# Designing a minibinder against a Pseudomonas YbjN domain-containing protein

The starting design is an 80-residue minibinder that lays its third strand along a strand of its target, a YbjN domain-containing protein from Pseudomonas. Every structure and outcome described here is computed, and none comes from a binding measurement.

Target: MSIKKKKFRSLLASLNYDIDEVEDGVIYFKSENFIYRLIFEGGNNGFVGFGFSVAIDEVDNNVGQQEVERYINSTYKIMKCFYDDAGLVLSCEGFAINDEEFIRLAKFSVASMSYAYAELCEKFPSAV

Starting design: MKYEIIEKQLGDGIYYSIFIEFKEKEKSDRFFKALRREYRYVKGEQAEVDIRYDGDKTIIRALVNEKVLKAFKEAIKEVQ

Structure prediction before any mutation:
């Protein structure tokens, strides 16, 4: 386990998140009722990404999906929303050069993505 | 195609770590079409899927519950 992975695991654990590791560069964790990904890059740039993904069966609902993407991307400041080959993706990305910045980004990302998903379920039920 | 499925505990829930590697883009394309079709039975469930494309290779890592695992298994079966 890399030094960076050990550090991020420890920081996530300090937030009382349940943690599982699958491979280098990705950590899965659980907060309340949802599972999240932490994606981090090697080196010293401090860039990290938090992800939240949902199974979506509607591949040809381009209009509804574009509305969801536009809504999230124009409403939330640090969040991206897109559909990939495996479903809906919410992503919060940023730089965190020390432990305090990482904890702040993790807490905001988890809260923002869970809130955004609940909002999407209410406002765009046919696209989520 | 290579794949591996490992049962995991995360909090008080049981989840499945899935690894899939496709060496041919055609097979991964067929896999995703089948997966999205099978998703009709598990719409709205979390499927934490990370996809990496490297030329014709596709590497998929996922953490999913038992319901979504069934969708993955059906899609894997279709492209074997």
């Amino acid at each position: 386990m890399s030094i960076k992975k050990k550090k991020f695991r420890s920081l996530l654990a300090s937030l009382n998140y349940d943690i599982d590791e699958v491979e280098d560069g990705v950590i899965y964790f659980k907060s309340e009722n949802f599972i999240y990904r932490l994606i981090f890059e090697g080196g010293n740039n401090g860039f990290v990404g938090f992800g939240f993904s949902v199974a979506i069966d509607e591949v040809d609902n381009n209009v509804g999906q574009q509305e969801v993407e536009r809504y999230i991307n124009s409403t939330y400041k640090i969040m991206k929303c897109f559909y990939d080959d495996a479903g809906l993706v919410l992503s919060c990305e940023g730089f965190a050069i020390n432990d305090e910045e990482f904890i702040r980004l993790a807490k905001f990302s988890v809260a923002s993505m869970s809130y955004a998903y609940a909002e999407l379920c209410e406002k765009f039920p046919s696209a989520v | 195609m290579k794949y591996e499925i490992i049962e995991k505990q995360l909090g008080d829930g049981i989840y499945y770590s899935i690894f899939i590697e496709f060496k041919e883009k055609e097979k991964s394309d067929r896999f995703f079409k089948a997966l999205r079709r099978e998703y009709r039975y598990v719409k709205g469930e979390q499927a934490e899927v990370d996809i990496r494309y490297d030329g014709d290779k596709t590497i998929i890592r996922a953490l999913v519950n038992e319901k979504v695992l069934k969708a993955f298994k059906e899609a894997i079966k279709e492209v074997q």

Binder residues Gly44, Glu45 and Ala47 make backbone hydrogen bonds to target Ala55 and Ser53. On one side of this pairing, the binder's first helix meets the target loops carrying Asp57 and Asp85. On the other, its sheet covers target Asp20, Tyr28 and Ile35.

Each variant is made from the current lead, initially the starting design, and compared with it. Changes are carried forward only when a variant becomes the lead. Residues belong to the binder unless marked as the target's.

1. With Leu10Ala, Phe32Leu and Glu48Pro, the design scores far below the start. Ala10 gives up nearly all of leucine's contact with the target sheet, while Leu32 still meets target Asp85. Pro48 loses the salt bridge to target Arg37 and the hydrogen bond to target Ser53. Proline also suits strands poorly, though its share of the loss is unknown.

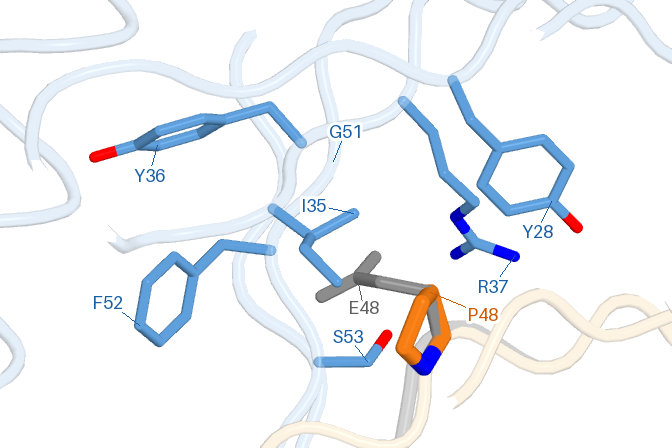
Glu48Pro near target Tyr28, Ile35, Arg37 and Ser53, with the old side chain gray, the new one orange and target residues blue. Dashes in these pictures mark polar contacts in a single prediction; the text goes by what most predictions agree on, which may be fewer bonds.

2. Lys8Arg and Tyr39Leu make the modelled interaction weaker. Arg8 keeps the salt bridge to target Asp20. In the helix, Leu39 still touches target Ala55, Ile56 and Asp57 but no longer reaches Ala86, and the strand pairing loses its hydrogen bond from Gly44.

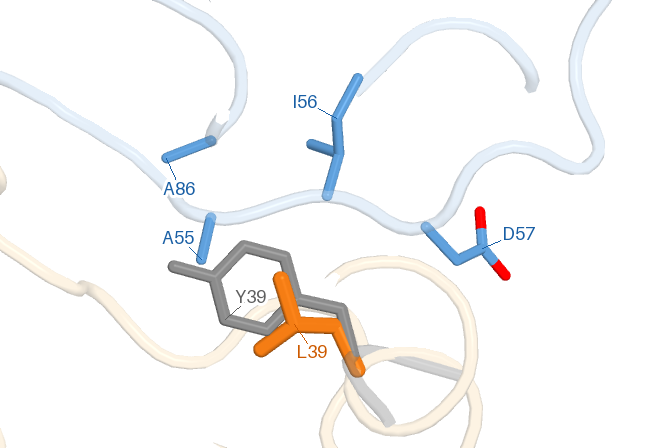
Tyr39Leu beside target Ala55, Ile56, Asp57 and Ala86.

3. Ala47Leu alone is predicted to bind much worse. The backbone bond to target Ser53 survives, and leucine adds contact with target Val54, but neighbouring Glu48 shifts against the target. A branched side chain may be hard to accommodate where the strands meet.

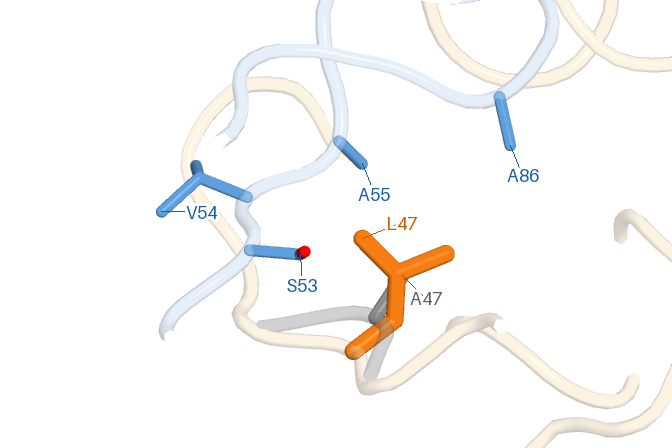
Ala47Leu beside target Ser53, Val54 and Ala55.

4. A variant with Leu10Ile, Glu48Lys and Leu63Phe scores far below the lead. Ile10 trades target Lys30 and Ile35 for Tyr28, and Phe63 adds contact with target Val22. Lys48 replaces a salt bridge with a positive charge close to target Arg37, a repulsion that plausibly contributes to the loss.

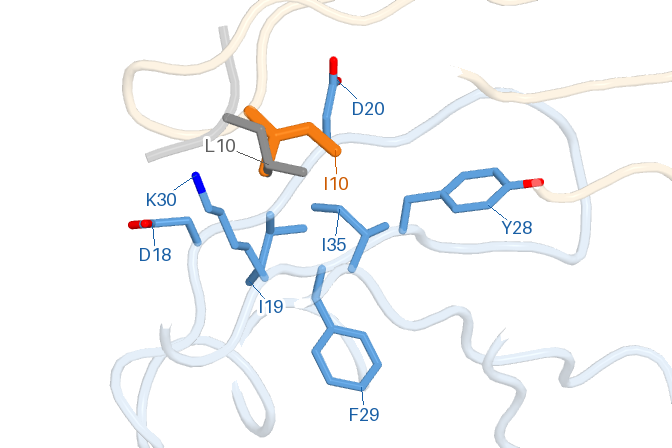
Leu10Ile among target Asp18, Ile19, Asp20, Tyr28, Lys30 and Ile35.

5. Tyr39Phe leaves the score about level, and the lead stands. Removing the hydroxyl ends the hydrogen bond to the backbone of target Ala86, but the ring stays against target Ala55, Ile56 and Asp57, and Arg36 gains contacts nearby. The hydroxyl appears dispensable.

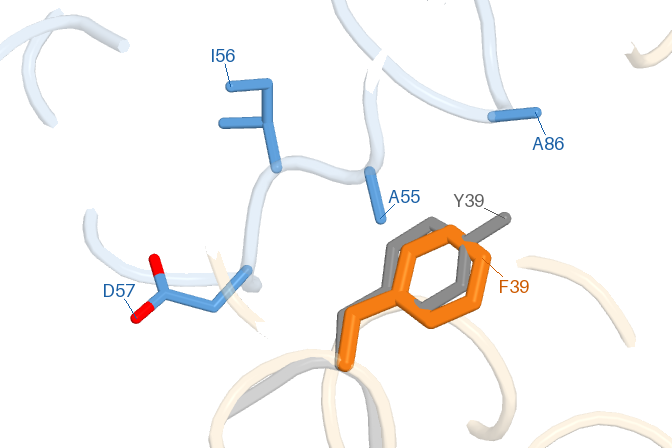
Tyr39Phe beside target Ala55, Ile56, Asp57 and Ala86.

6. With Gln9Lys and Glu48Gln, the modelled interaction gets stronger, and this variant becomes the lead. Lys9 only grazes target Asp20. Neutral Gln48 hydrogen-bonds to target Arg37 and to the backbone of target Ile35 and Ser53, while Asp50 takes over the salt bridge to Arg37. An amide can both donate and accept hydrogen bonds, which may help here, but neither change is tested alone.

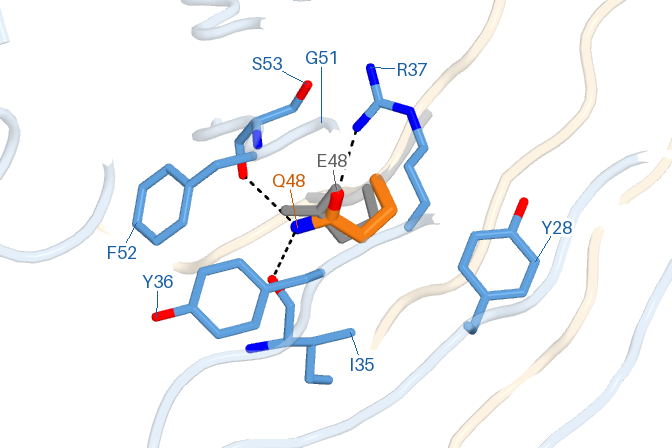
Glu48Gln near target Tyr28, Ile35, Arg37 and Ser53.

7. Ser17Asp, Phe32Leu and Asp50Leu together are predicted to bind worse. Asp17 puts a negative charge near target Asp20, and Leu50 touches target Val26 and Arg37 but cannot form the salt bridge. Leu32 keeps its contact with target Asp85, so the altered charges are the more visible suspects.

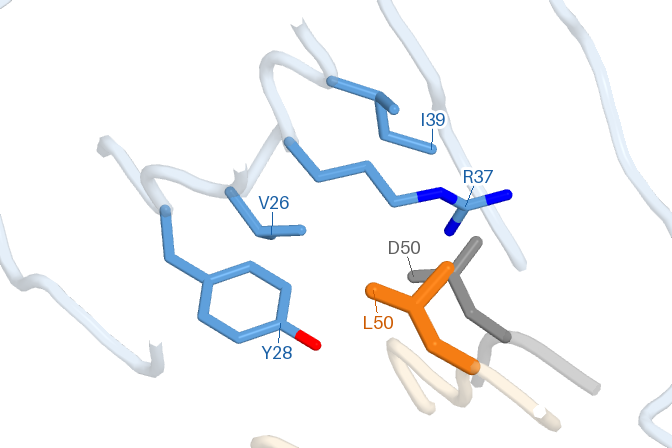
Asp50Leu beside target Val26 and Arg37.

8. The combination of Arg37Lys, Lys43Glu and Tyr53Phe scores below the lead. Lys37 settles against target Glu58, but Phe53 loses the hydrogen bond to target Asp85. Glu43 gives up lysine's faint contacts, perhaps because an acid is unwelcome near target Asp57.

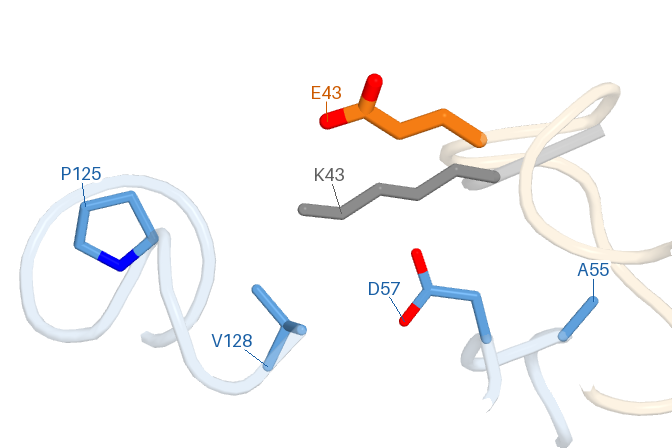
Lys43Glu near target Ala55, Asp57 and Val128.

9. Leu35Val and Gly44Ser weaken the modelled interaction. The shorter Val35 loses a marginal contact with target Ala86, and Ser44, like glycine, only brushes target Val54, Ala55 and Tyr117. These small differences do not clearly explain the result.

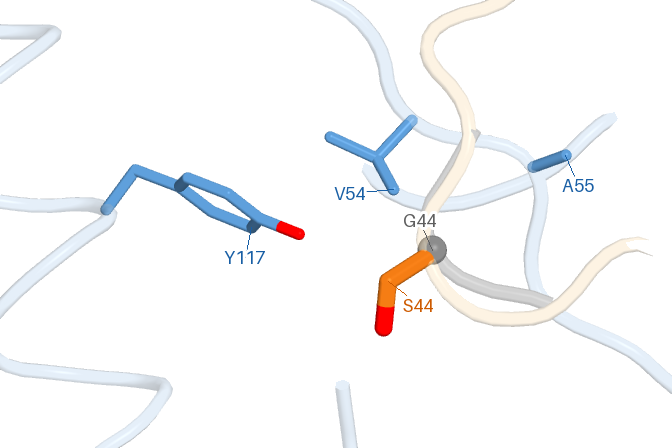
Gly44Ser near target Val54, Ala55 and Tyr117.

10. Lys43Arg alone is predicted to bind better and gives a new lead. Lysine in this loop makes only glancing contact. Arginine forms a salt bridge with target Asp57 and hydrogen-bonds to the backbone of target Ser126 and Val128. Since the charge is unchanged, the gain probably comes from the reach of the guanidinium group and its ability to bond in several directions.

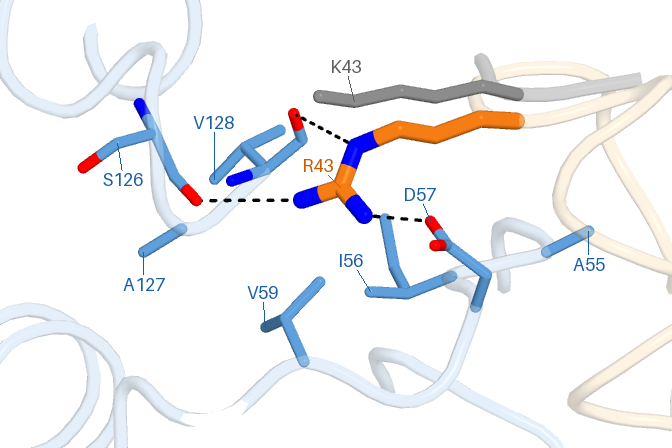
Lys43Arg near target Asp57, Ser126 and Val128.

11. After Tyr39Arg, Glu45Leu and Gln48Glu, the design scores far below the lead. Arg39 bonds to the backbone of target Ile56 and Ala86 but loses contact with Asp57. Leu45 preserves the strand pairing. Glu48 regains its salt bridge to target Arg37 as Asp50 loses close contact there. The individual costs cannot be separated.

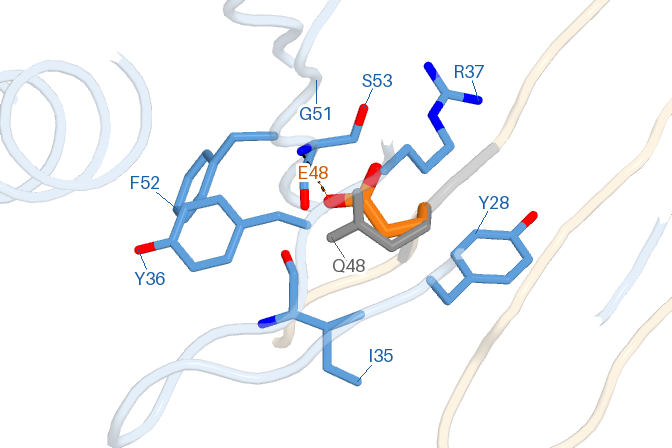
Gln48Glu near target Tyr28, Ile35, Arg37 and Ser53.

12. With Ala47Phe, the modelled interaction gets weaker. The ring lies against target Ser53, Val54 and Ala55, yet Gln48 loses its hydrogen bond to Ser53, and Arg36 its salt bridge to target Asp85. As with leucine, added bulk here seems to disturb the neighbours.

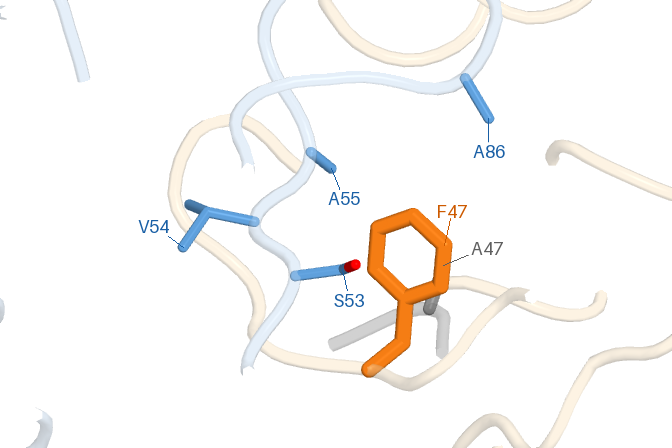
Ala47Phe beside target Ser53, Val54 and Ala55.

13. Tyr39Lys is predicted to bind far worse. Lysine hydrogen-bonds to the backbone of target Ile56 and Ala86 but loses the ring's packing against Ala55 and Asp57, and the salt bridge from Arg43 to Asp57 disappears. Set beside the harmless phenylalanine, this suggests that the site values a flat ring more than hydrogen bonds.

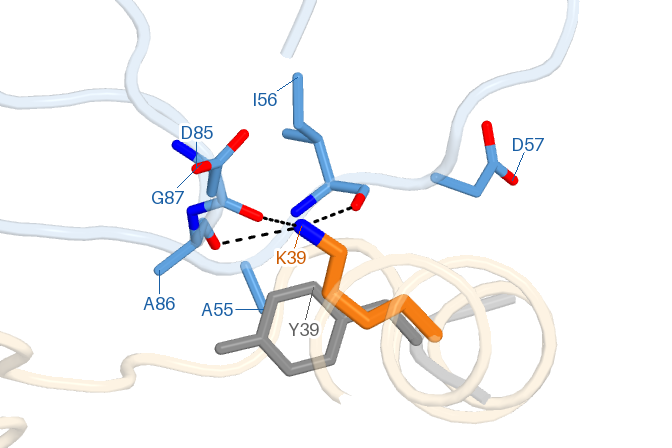
Tyr39Lys beside target Ala55, Ile56, Asp57 and Ala86.

14. Tyr39Trp with Gln46Asn scores far below the lead. Trp39 loses contact with target Ile56 and the hydrogen bond to Ala86. Asn46 keeps the bond to the backbone of target Ile35 and adds one to Ser53, but leaves Phe52. The larger ring may fit poorly, although either change could be responsible.

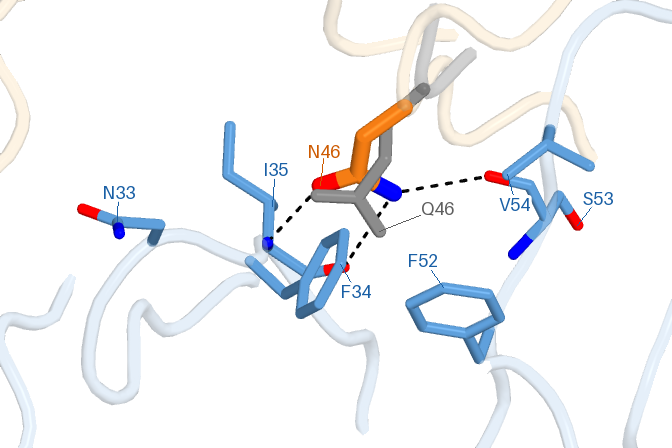
Gln46Asn near target Phe34, Ile35, Phe52 and Ser53.

15. Gly44Gln, Gln46Leu and Asp50Arg leave the modelled interaction much weaker. Gln44 gains bonds to target Tyr117 and Val128, but Leu46 cannot hydrogen-bond to the backbone of target Ile35. Arg50 pairs with target Glu23 while bringing a like charge close to target Arg37. The lost bond and the repulsion may outweigh the additions.

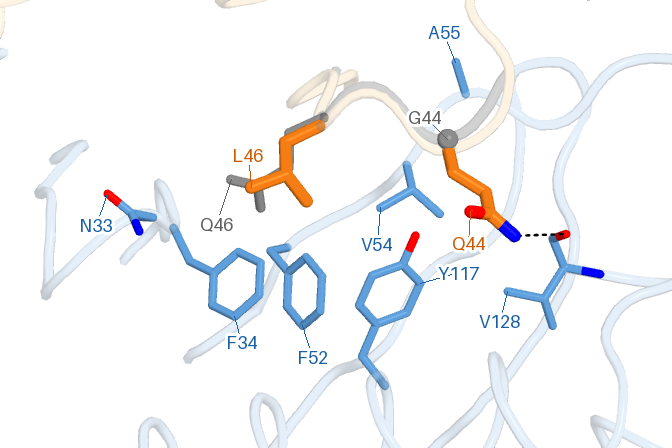
Gln46Leu and Gly44Gln near target Phe34, Phe52, Ala55, Tyr117 and Val128.

16. A variant with Gln46Asn, Gln48Ala and Val49Ile scores above the lead and replaces it. Asn46 retains the bond to target Ile35 and lies against target Phe34 and Phe52. Ala48 gives up glutamine's hydrogen bonds and nestles against target Tyr28 and Tyr36. Ile49 adds packing against target Ser53, and its backbone bonds to target Arg37 and Ser53. Shorter side chains at 46 and 48 may let the strands sit closer.

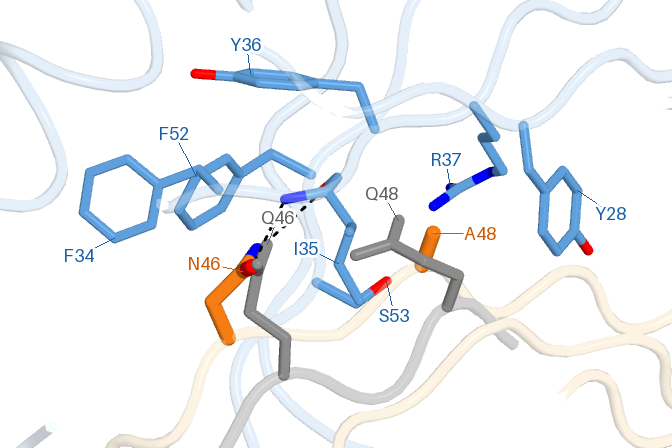
Gln48Ala and Gln46Asn near target Tyr28, Phe34, Ile35, Tyr36 and Phe52.

17. Asn46Gln and Ile49Val, which restore the earlier residues on either side of Ala48, are predicted to bind much worse. Gln46 still bonds to target Ile35, but Val49 loses the backbone bonds to target Arg37 and Ser53. Ala48 therefore seems insufficient by itself, needing Asn46, Ile49 or both.

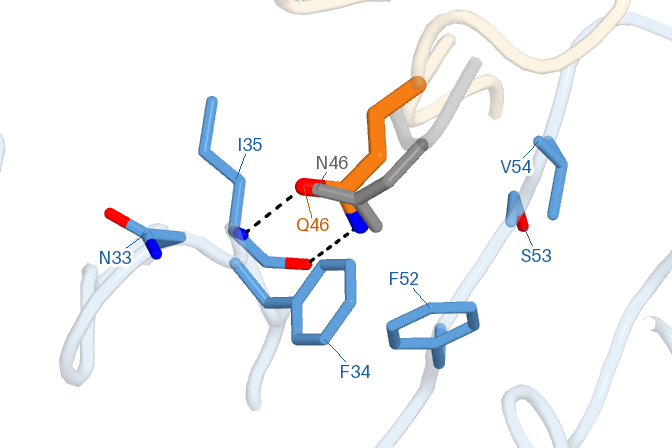
Asn46Gln near target Phe34, Ile35 and Phe52.

18. With Lys8Glu, Leu10Phe and Asp50Glu, the design scores below the lead. Glu8 turns a salt bridge with target Asp20 into a like-charge pairing, a likely cost. Phe10 covers more of the target sheet but loses the backbone bond to target Lys30. Glu50 touches target Ile39, whereas aspartate in this lead makes only faint contacts.

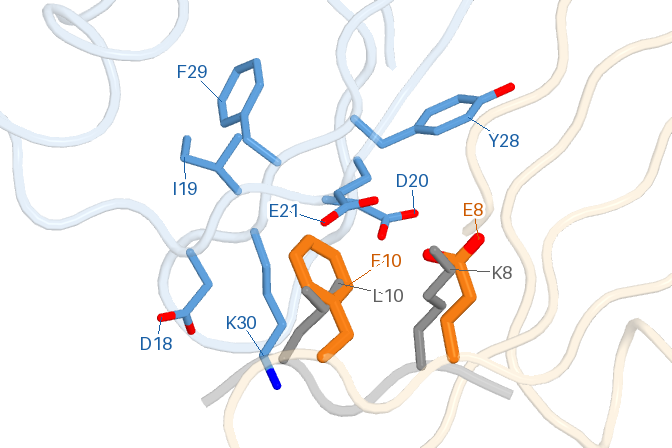
Leu10Phe and Lys8Glu near target Asp18, Ile19, Asp20, Phe29 and Lys30.

19. Tyr39Phe, Arg43Lys and Ala47Phe together leave predicted binding about the same, so the lead is kept. Phe39 stays on target Ala55 and Ile56, while Lys43 loses the salt bridge to target Asp57. Phe47 spreads across target Ser53, Val54, Ala55 and Ala86, which may compensate. Its earlier cost may thus depend on the surrounding residues.

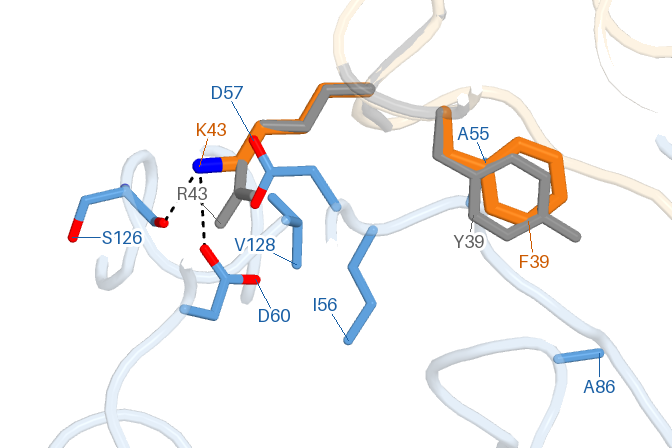
Arg43Lys and Tyr39Phe near target Ala55, Asp57, Ala86, Ser126 and Val128.

The best design overall is variant 16, which carries Gln9Lys, Lys43Arg, Gln46Asn, Glu48Ala and Val49Ile. It scores far above the start, and its interface is predicted with confidence.

Final design: MKYEIIEKKLGDGIYYSIFIEFKEKEKSDRFFKALRREYRYVRGENAAIDIRYDGDKTIIRALVNEKVLKAFKEAIKEVQ

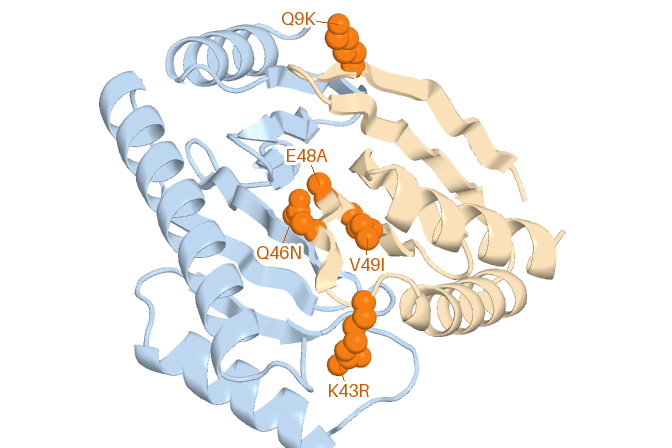
The final complex, with the target pale blue, the binder pale orange and side chains that differ from the start as orange spheres.

The predictions favor a binder whose strand, from position 44 to 49, pairs closely with the target around Ser53 and Ala55. The preferred set is Asn46, Ala48 and Ile49: an amide that bonds to the backbone of target Ile35, a small side chain against target Tyr28, and a hydrophobic one against target Ala86. Alanine is the safest residue at 47, although phenylalanine is tolerated in one combination.

Beside the strand, the models prefer tyrosine or phenylalanine at 39, lying over target Ala55 and Ile56, and arginine at 43, linking target Asp57 to the end of the target chain. The final design also retains Lys8 against target Asp20, Leu10 on the target sheet and Tyr53 bonded to target Asp85, though these are tested only in combinations.

The clearest changes to avoid are lysine at 39 and leucine at 47. Variants with proline at 48, acids near target Asp20 or Asp57, or positive charges near target Arg37 also score lower, always alongside other changes. Added contacts do not by themselves improve predicted binding, and seem to help most when they leave the neighbouring interactions intact.